# Fitting a nanobody to a bacterial carboxypeptidase

A phenylalanine on a strand of the target, a bacterial D-alanyl-D-alanine carboxypeptidase family protein, offers its ring to a nanobody. With a leucine and another phenylalanine it forms a hydrophobic patch bordered by charged side chains. All structures and outcomes here are computed predictions, and real binding may differ.

Target sequence: MEASRLVSIGPDVFQREQFLAPGAAKAWRSMADSAVSDKVELQVVSAFRSFDYQEGIIRRKLEKGQAIGDILQVSAAPGYSEHHTGRALDITTPGFAVLEEEFEASDAFAWLTAHAKQFGFRMSFPRGNPHGVAYEPWHWAWRG

Starting nanobody: EVQLVESGGGLVQAGGSLRLSCVASGITLSRKMLAWYRQPPGNERDWVATIYRGSTDYADSVKGRFTVSRDNAKNTLYLQMNSLEPEDTATYYCWDHNYRIWGQGTLVTVSS

Predicted complex (target, then binder):
Amino acid sequence: MEASRLVSIGPDVFQREQFLAPGAAKAWRSMADSAVSDKVELQVVSAFRSFDYQEGIIRRKLEKGQAIGDILQVSAAPGYSEHHTGRALDITTPGFAVLEEEFEASDAFAWLTAHAKQFGFRMSFPRGNPHGVAYEPWHWAWRG
Amino acid sequence: EVQLVESGGGLVQAGGSLRLSCVASGITLSRKMLAWYRQPPGNERDWVATIYRGSTDYADSVKGRFTVSRDNAKNTLYLQMNSLEPEDTATYYCWDHNYRIWGQGTLVTVSS
């Protein structure tokens, strides 16, 4: 389900404004502020994605000759990404490459592991997750 | 192909108003996530305003002075800029989140 209302959460690491649903945005700001108090900087890589945005990712990979089966192992189909809800975002921290497993070695990841739950955030795709999705230490979703 | 074309820029005195237009071809703008950005001389592009379905959001520096809207029949995104200040001088760009494309920009110069 695509979010019906969005609120800005500031620029991502590529200097494009990112958005979350209102409840998630408030929770994110509270969590990010709390992390700063503990000397941890949480940065946004990507938040809300429309269905059309996701379709574009798939289309461009198909145009480059990738097989649809291979594409869908690493990219959600339009309508199946948690990013459509406005409740999920990909997180990084200074000194770490975006969207890479090495994020798990950061102080930010340790902080999120210890504290994200109290702000309503959960890592959606831990190792061995029941969704059959590869491990994504950067992907966190607000559960309310 | 998919294209965004901005217009309506120009020279205006401080306190004045301008309306920028962004006409889309090859895509339909209705209900989609669209934005205005601006790039002041010698600086990076800054977010200005976003429209998504029936809601809008604005950078703090333009709240109350700028209004983003769209006309679905004309497939056009607008930016109404009131109470312009010299700090609003920039090239203004239309951005389509969905197709991740920019227009070519329209220059706004606000003189004191």
């Amino acid at each position: 389900m695509e979010a019906s209302r969005l609120v800005s959460i500031g620029p991502d690491v590529f200097q494009r404004e990112q958005f979350l649903a209102p409840g998630a945005a408030k929770a994110w700001r509270s969590m990010a502020d709390s992390a700063v108090s503990d000397k941890v900087e949480l940065q946004v890589v990507s938040a809300f994605r429309s269905f059309d945005y996701q379709e574009g990712i798939i289309r461009r990979k198909l145009e480059k000759g990738q097989a649809i089966g291979d594409i869908l192992q690493v990219s959600a189909a339009p309508g199946y990404s948690e990013h459509h809800t406005g409740r999920a975002l990909d997180i990084t921290t200074p000194g770490f490459a975006v969207l890479e497993e090495e994020f798990e070695a950061s102080d930010a990841f340790a902080w999120l592991t210890a504290h994200a739950k109290q702000f309503g955030f959960r890592m959606s795709f831990p190792r061995g997750n029941p969704h059959g999705v590869a491990y994504e230490p950067w992907h966190w979703a607000w559960r309310g | 192909e998919v294209q965004l074309v901005e217009s309506g820029g120009g020279l205006v005195q401080a306190g004045g108003s301008l309306r920028l237009s962004c006409v889309a071809s090859g895509i339909t703008l209705s209900r989609k996530m669209l934005a205005w950005y601006r790039q002041p001389p010698g600086n990076e592009r800054d977010w200005v305003a976003t429209i998504y379905r029936g809601s809008t959001d604005y950078a703090d520096s333009v709240k109350g002075r700028f209004t983003v809207s769209r006309d679905n029949a004309k497939n056009t995104l607008y930016l109404q800029m009131n109470s312009l200040e010299p700090e609003d001088t920039a090239t203004y760009y239309c951005w389509d989140h969905n197709y991740r494309i920019w227009g070519q920009g329209t220059l706004v110069t606000v003189s004191s």

Numbering is sequential along each chain, not by an antibody scheme. Each round alters the incumbent, the best design so far, and every swap is in the binder.

## Round 1

The swaps are Met33→Ile in CDR1 and Asp57→Glu in CDR2. Met33 rests on the patch, target Leu6, Phe19 and Phe48, while Asp57 hydrogen-bonds to the backbone of target Ser8. Should the pair be adopted, the target is predicted to be held far more weakly, so the incumbent stays.

Ile33 reaches only target Phe48, and Glu57 trades the hydrogen bond for contact with target Val7. A short, branched side chain probably cannot span the patch as methionine does, though either swap may contribute.

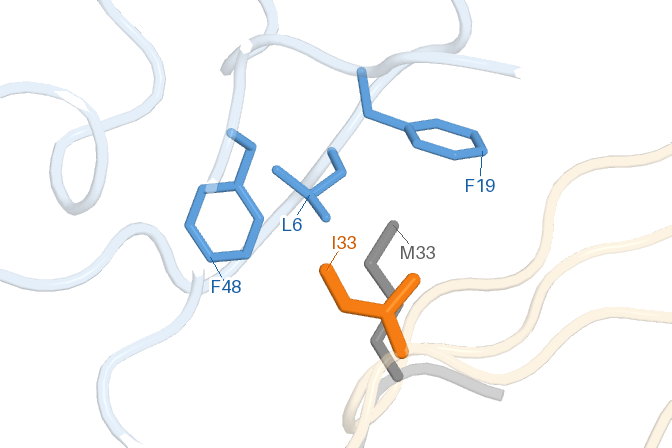
Met33→Ile beside target Leu6, Phe19 and Phe48, with the old side chain gray, the new one orange and target residues blue. Throughout, dashed lines are the polar contacts of just the one model drawn; only those that persist from model to model count as bonds in the text.

## Round 2

Ser55→Gln changes a CDR2 residue with no steady contact. Arg100→Lys changes a CDR3 residue that packs against and hydrogen-bonds to target Tyr53, near target Arg60. What the pair does to predicted binding is weaken it, and neither swap is kept.

Gln55 bonds to the backbone of target Leu6. Lys100 still touches target Tyr53 but loses the hydrogen bond and lies near the like charge of target Arg16. Binder Met33 also leaves target Leu6, and these losses may outweigh the gain.

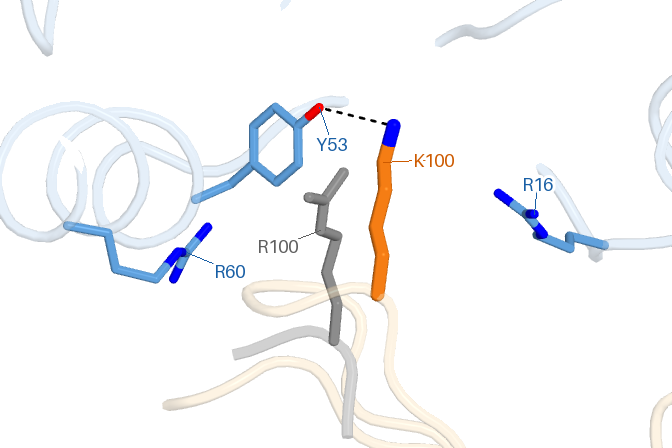
Arg100→Lys with target Arg16, Tyr53 and Arg60.

## Round 3

Arg53→Ile and Asp57→Gln replace CDR2 residues that form, respectively, a salt bridge with target Glu2 and the bond to target Ser8. The predicted affinity trails that of the incumbent, which remains.

Gln57 bonds to the backbone of target Leu6 and Ser8 and meets Phe19, but Ile53 only grazes target Glu2. Leaving that carboxylate without its salt bridge is a plausible cost.

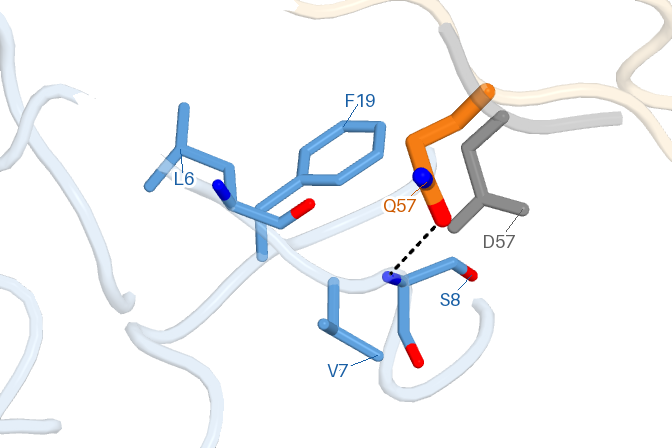
Asp57→Gln with target Leu6, Ser8 and Phe19.

## Round 4

Tyr52→Thr accompanies Arg53→Tyr. Binder Tyr52, in CDR2, hydrogen-bonds to target Glu2 and the Ala3 backbone and lies against Ala3, Ser4, Leu6 and Phe48; binder Arg53 supplies the salt bridge. Taken together, the swaps appear to disfavor binding strongly in the model and are dropped.

The nanobody docks differently, with Thr52 scarcely reaching target Glu2 and the new tyrosine finding no steady partner. Removing both ring and charge probably leaves CDR2 poorly anchored.

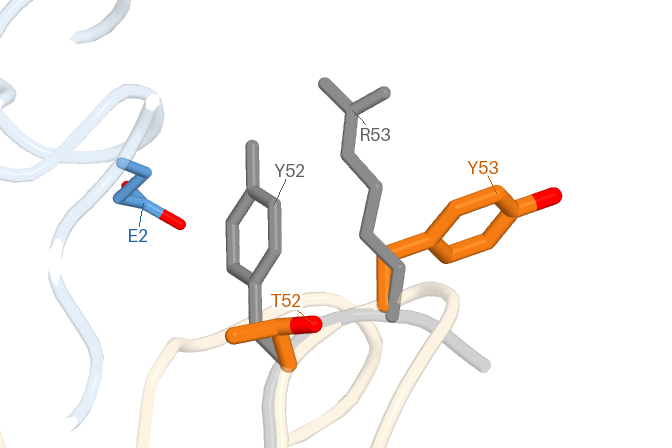
Tyr52→Thr and Arg53→Tyr near target Glu2, with the old binder laid onto the new pose.

## Round 5

Ser55→Gln is paired with Asp57→Ile, replacing the unengaged serine and the aspartate bonded to target Ser8. Owing to these swaps, the complex is predicted to strengthen, and this design becomes the incumbent.

Gln55 touches target Arg5 and bonds to the Leu6 backbone, while Ile57 covers target Leu6 and Phe19. Binder Tyr99 also gains contact with target Arg59. Hydrocarbon likely suits the patch better than a carboxylate, which is costly to strip of water. Gln55 did not suffice in round 2, but its partner differed, so the credit cannot be divided.

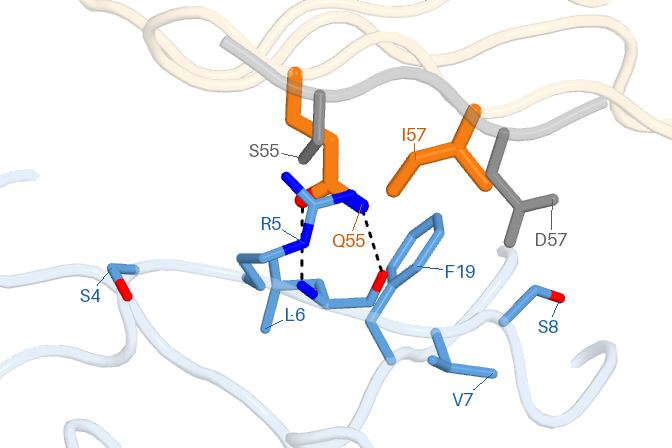
Asp57→Ile and Ser55→Gln with target Arg5, Leu6, Ser8 and Phe19.

## Round 6

Tyr52→Phe and Arg53→His alter the ring lying on target Leu6 and Phe48 and the salt bridge to target Glu2. Introducing them leaves predicted affinity about unchanged, and the incumbent keeps its place.

Phe52 loses the tyrosine's hydrogen bonds but retains both hydrophobic contacts and adds target Glu2 and Ser50. His53 hydrogen-bonds to target Glu2. This suggests that the ring matters more than its hydroxyl, and that a polar partner can serve the glutamate.

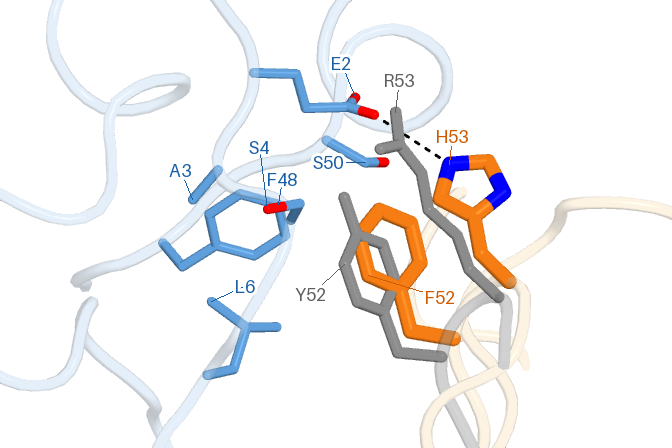
Tyr52→Phe and Arg53→His with target Glu2, Ala3, Leu6 and Phe48.

## Round 7

Tyr52→Gly removes the side chain touching target Glu2, Ala3, Leu6 and Phe48, while Tyr99→Arg replaces the CDR3 ring against target Arg59. Should both be adopted, the target is expected to be held much more weakly, so neither goes forward.

Gly52 makes no steady contact. Arg99 forms a salt bridge with target Glu63 but sits against the like charge of Arg59, and binder Lys32 loses its salt bridge to target Asp52. The missing ring and the repulsion could both matter.

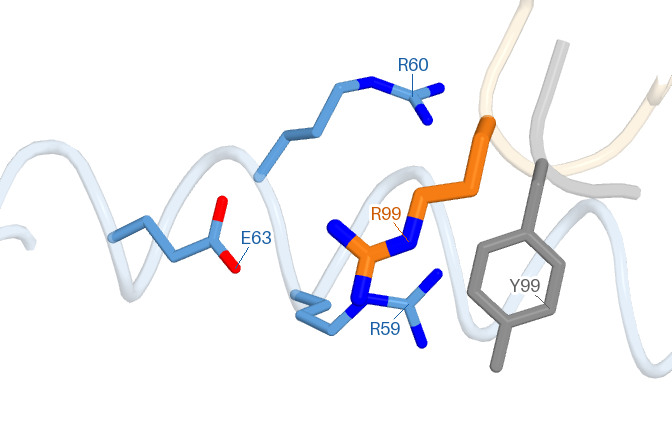
Tyr99→Arg with target Arg59, Arg60 and Glu63.

## Round 8

Asn98→Asp and Tyr99→Leu both lie in CDR3. Asn98 hydrogen-bonds to target Ser50 and touches Asp52; Tyr99 leans on target Arg59. What this pair does to predicted binding is strengthen it, and both swaps enter the incumbent.

Asp98 bonds to the side chain and backbone of target Ser50 and fits against Asp52 and Tyr53. Binder His97 gains a bond to the target Phe48 backbone, while Leu99 only brushes the target's helix. A carboxylate is a good acceptor for donors just ahead of a helix, which may explain the gain, although Leu99 could help indirectly.

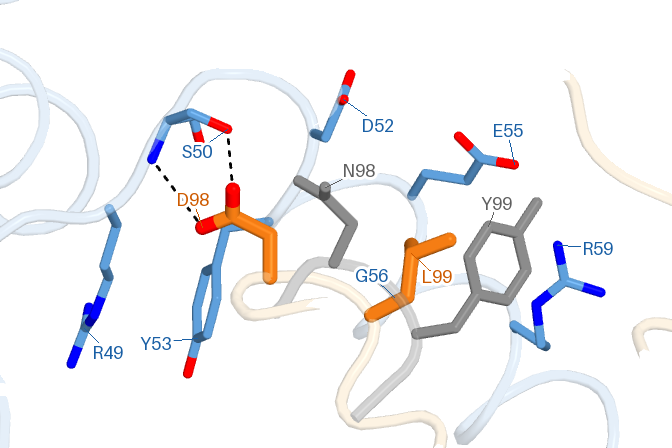
Asn98→Asp and Tyr99→Leu with target Ser50, Asp52, Tyr53 and Arg59.

## Round 9

Tyr52→Pro comes with Leu99→Ile. The tyrosine now contacts target Ala3, Leu6 and Phe48, and the leucine skims the helix. The predicted affinity falls far below that of the incumbent, which stands.

Pro52 hardly reaches target Leu6, and Ile99 only grazes target Arg60. Binder Met33 and Gln55 lose interactions with target Leu6, and the salt bridge from binder Lys32 to target Asp52 disappears. Proline probably leaves the ring's space unfilled and may distort the loop.

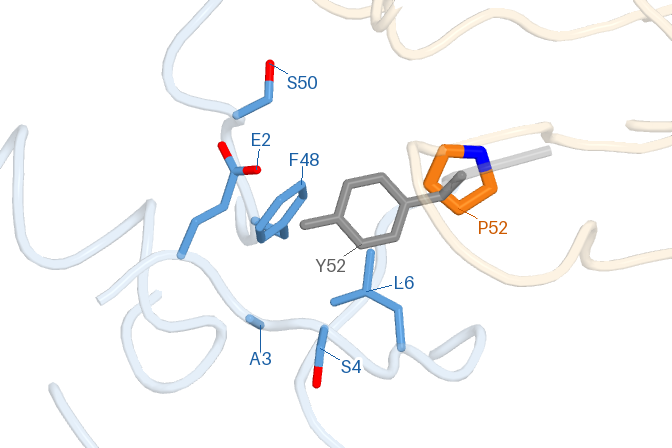
Tyr52→Pro with target Ala3, Leu6 and Phe48.

## Round 10

Ile57→Val shortens the residue on target Leu6 and Phe19. His97→Asp replaces a CDR3 residue that touches target Phe19 and bonds to the Phe48 backbone. Taken as a pair, they appear to disfavor binding in the model and are set aside.

Val57 keeps only target Phe19, while Asp97 loses both contacts and merely brushes target Tyr53. Binder Met33 and Tyr52 also leave target Leu6, so poorer coverage of the patch is a likely cause.

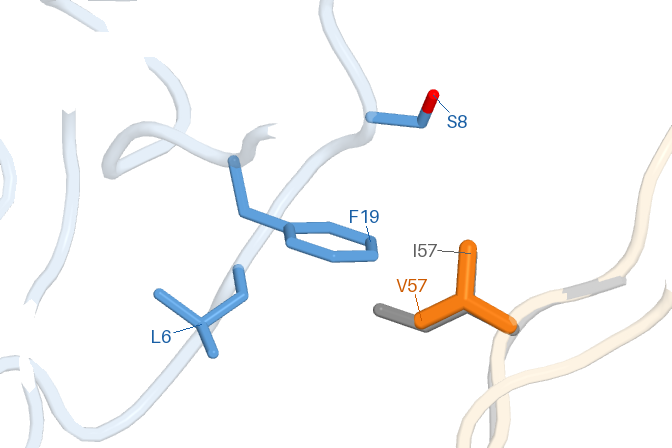
Ile57→Val with target Leu6, Ser8 and Phe19.

## Round 11

Arg53→Lys changes the partner of target Glu2, and Ile57→Tyr enlarges the residue on target Leu6 and Phe19. Owing to these swaps, the modelled complex weakens, and the incumbent is retained.

Both new residues keep the old contacts, so these do not explain the result. Elsewhere, binder Met33, Trp47 and Tyr52 lose their interactions with target Leu6, Ser8 and Ala3, respectively, perhaps because the larger ring shifts its neighbors.

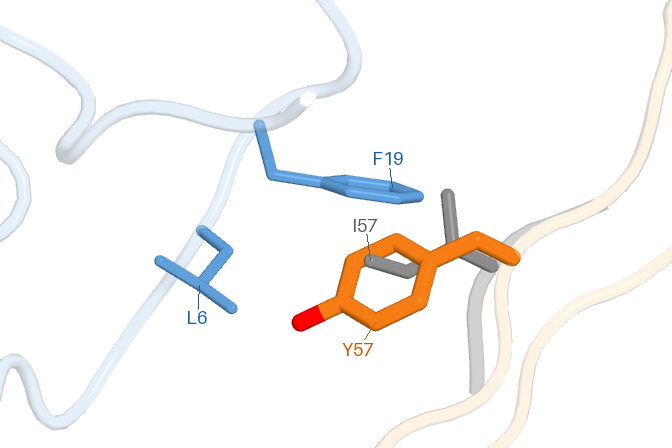
Ile57→Tyr with target Leu6 and Phe19.

## Round 12

Met33→Trp and Ile57→Val change two residues that share target Leu6 and Phe19, with Met33 also reaching Phe48. Introducing them sharply decreases predicted affinity, and both are discarded.

Neither newcomer touches target Leu6. Binder Tyr52, His97 and Asp98 all lose bonds to the target backbone. Tryptophan may be too bulky here; alongside round 1, this suggests that shape matters as well as hydrophobicity.

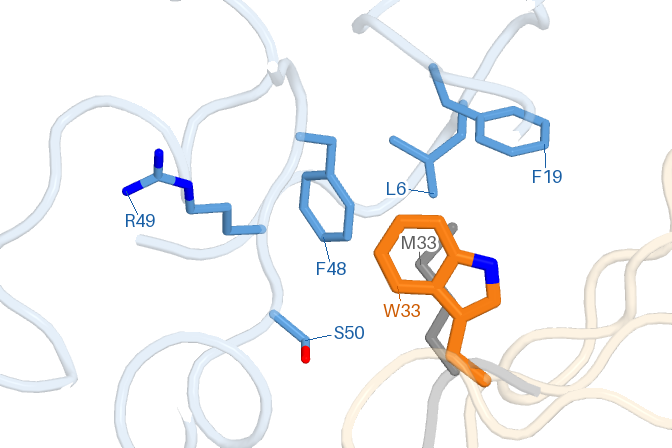
Met33→Trp with target Leu6, Phe19 and Phe48.

## Round 13

Tyr52→Leu replaces the ring contacting target Ala3, Leu6 and Phe48, and Leu99→Trp enlarges the residue skimming the helix. Should these be adopted, the target is predicted to be held more weakly, so the incumbent continues.

Leu52 retains only target Phe48. Trp99 meets target Arg59 and binder Arg53 picks up the target Ala3 backbone, but binder His97 and Asp98 lose their backbone bonds. Leucine seems an incomplete substitute for a flat ring.

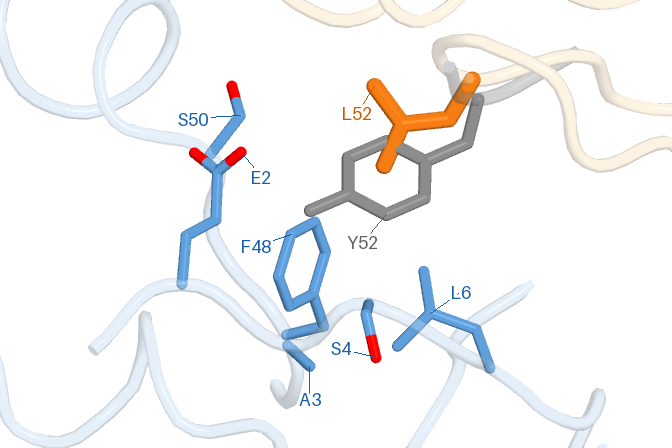
Tyr52→Leu with target Ala3, Leu6 and Phe48.

## Round 14

Tyr52→Leu, at the same ring, is joined by Asp98→Asn, at the carboxylate bonded to target Ser50. What they do to predicted binding is weaken it greatly, and neither is kept.

Leu52 again holds only target Phe48. Asn98 gives up the bonds to target Ser50, though it touches target Asp52 and Tyr53 and its backbone bonds to Arg60. The steeper fall than in round 13 fits a role for Asp98, but position 99 differs too.

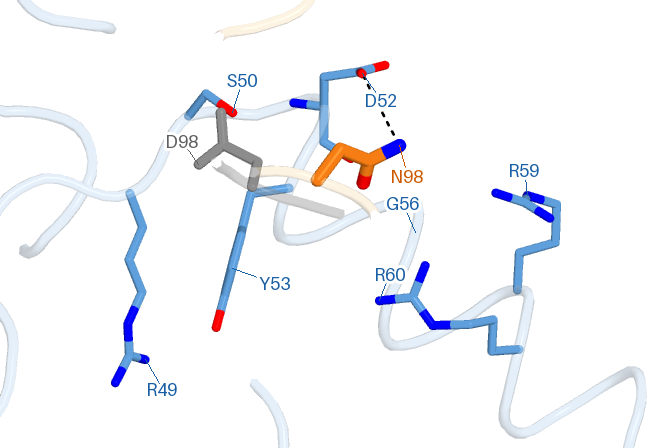
Asp98→Asn with target Ser50, Asp52, Tyr53 and Arg60.

## Round 15

Tyr52→Met and Gln55→Ile replace two residues touching target Leu6, the glutamine also bonding to its backbone. The predicted affinity trails the incumbent's by a wide margin, and the swaps are rejected.

The model cannot place this variant reliably, so new contacts cannot be assigned. Losing both the ring and a hydrogen-bonding amide may loosen CDR2.

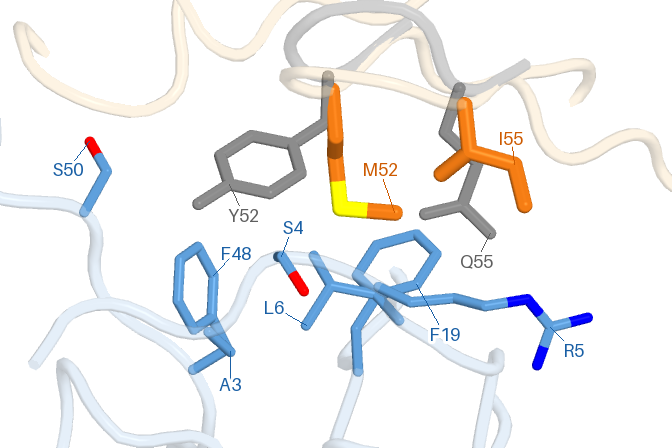
Tyr52→Met and Gln55→Ile near target Ala3, Leu6 and Phe48, with the variant laid onto the earlier design's pose.

## The final design

The best design comes from round 8 and carries Ser55→Gln, Asp57→Ile, Asn98→Asp and Tyr99→Leu. Its interface is modelled confidently, and it is predicted to bind far better than the start.

Final nanobody: EVQLVESGGGLVQAGGSLRLSCVASGITLSRKMLAWYRQPPGNERDWVATIYRGQTIYADSVKGRFTVSRDNAKNTLYLQMNSLEPEDTATYYCWDHDLRIWGQGTLVTVSS

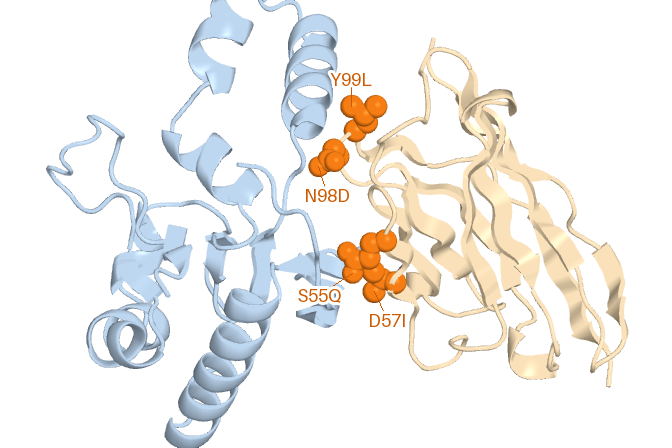
The final complex, with the target pale blue, the binder pale orange and side chains that differ from the start as orange spheres.

## What the target wants

The predictions favor close coverage of target Leu6, Phe19 and Phe48 by the binder's flexible Met33, an aromatic ring at 52 and the mid-sized Ile57. Framework Trp47 and Thr50, never varied, also contact target Phe19.

Around this patch, they favor matched polar groups: binder Gln55 for the target Leu6 backbone, His97 for the Phe48 backbone and Asp98 for Ser50. Target Glu2 suits a cation or hydrogen-bond donor at binder position 53, while binder Lys32, also untested, pairs with target Asp52 and Glu55. Binder position 99 needs little direct contact.

Because swaps came in pairs, the cautions are inferences. The predictions argue against non-aromatic residues at binder position 52, isoleucine or tryptophan at 33, and charge or a change of size from isoleucine at 57. They also discourage leaving target Glu2 unpartnered or placing a cation against target Arg59.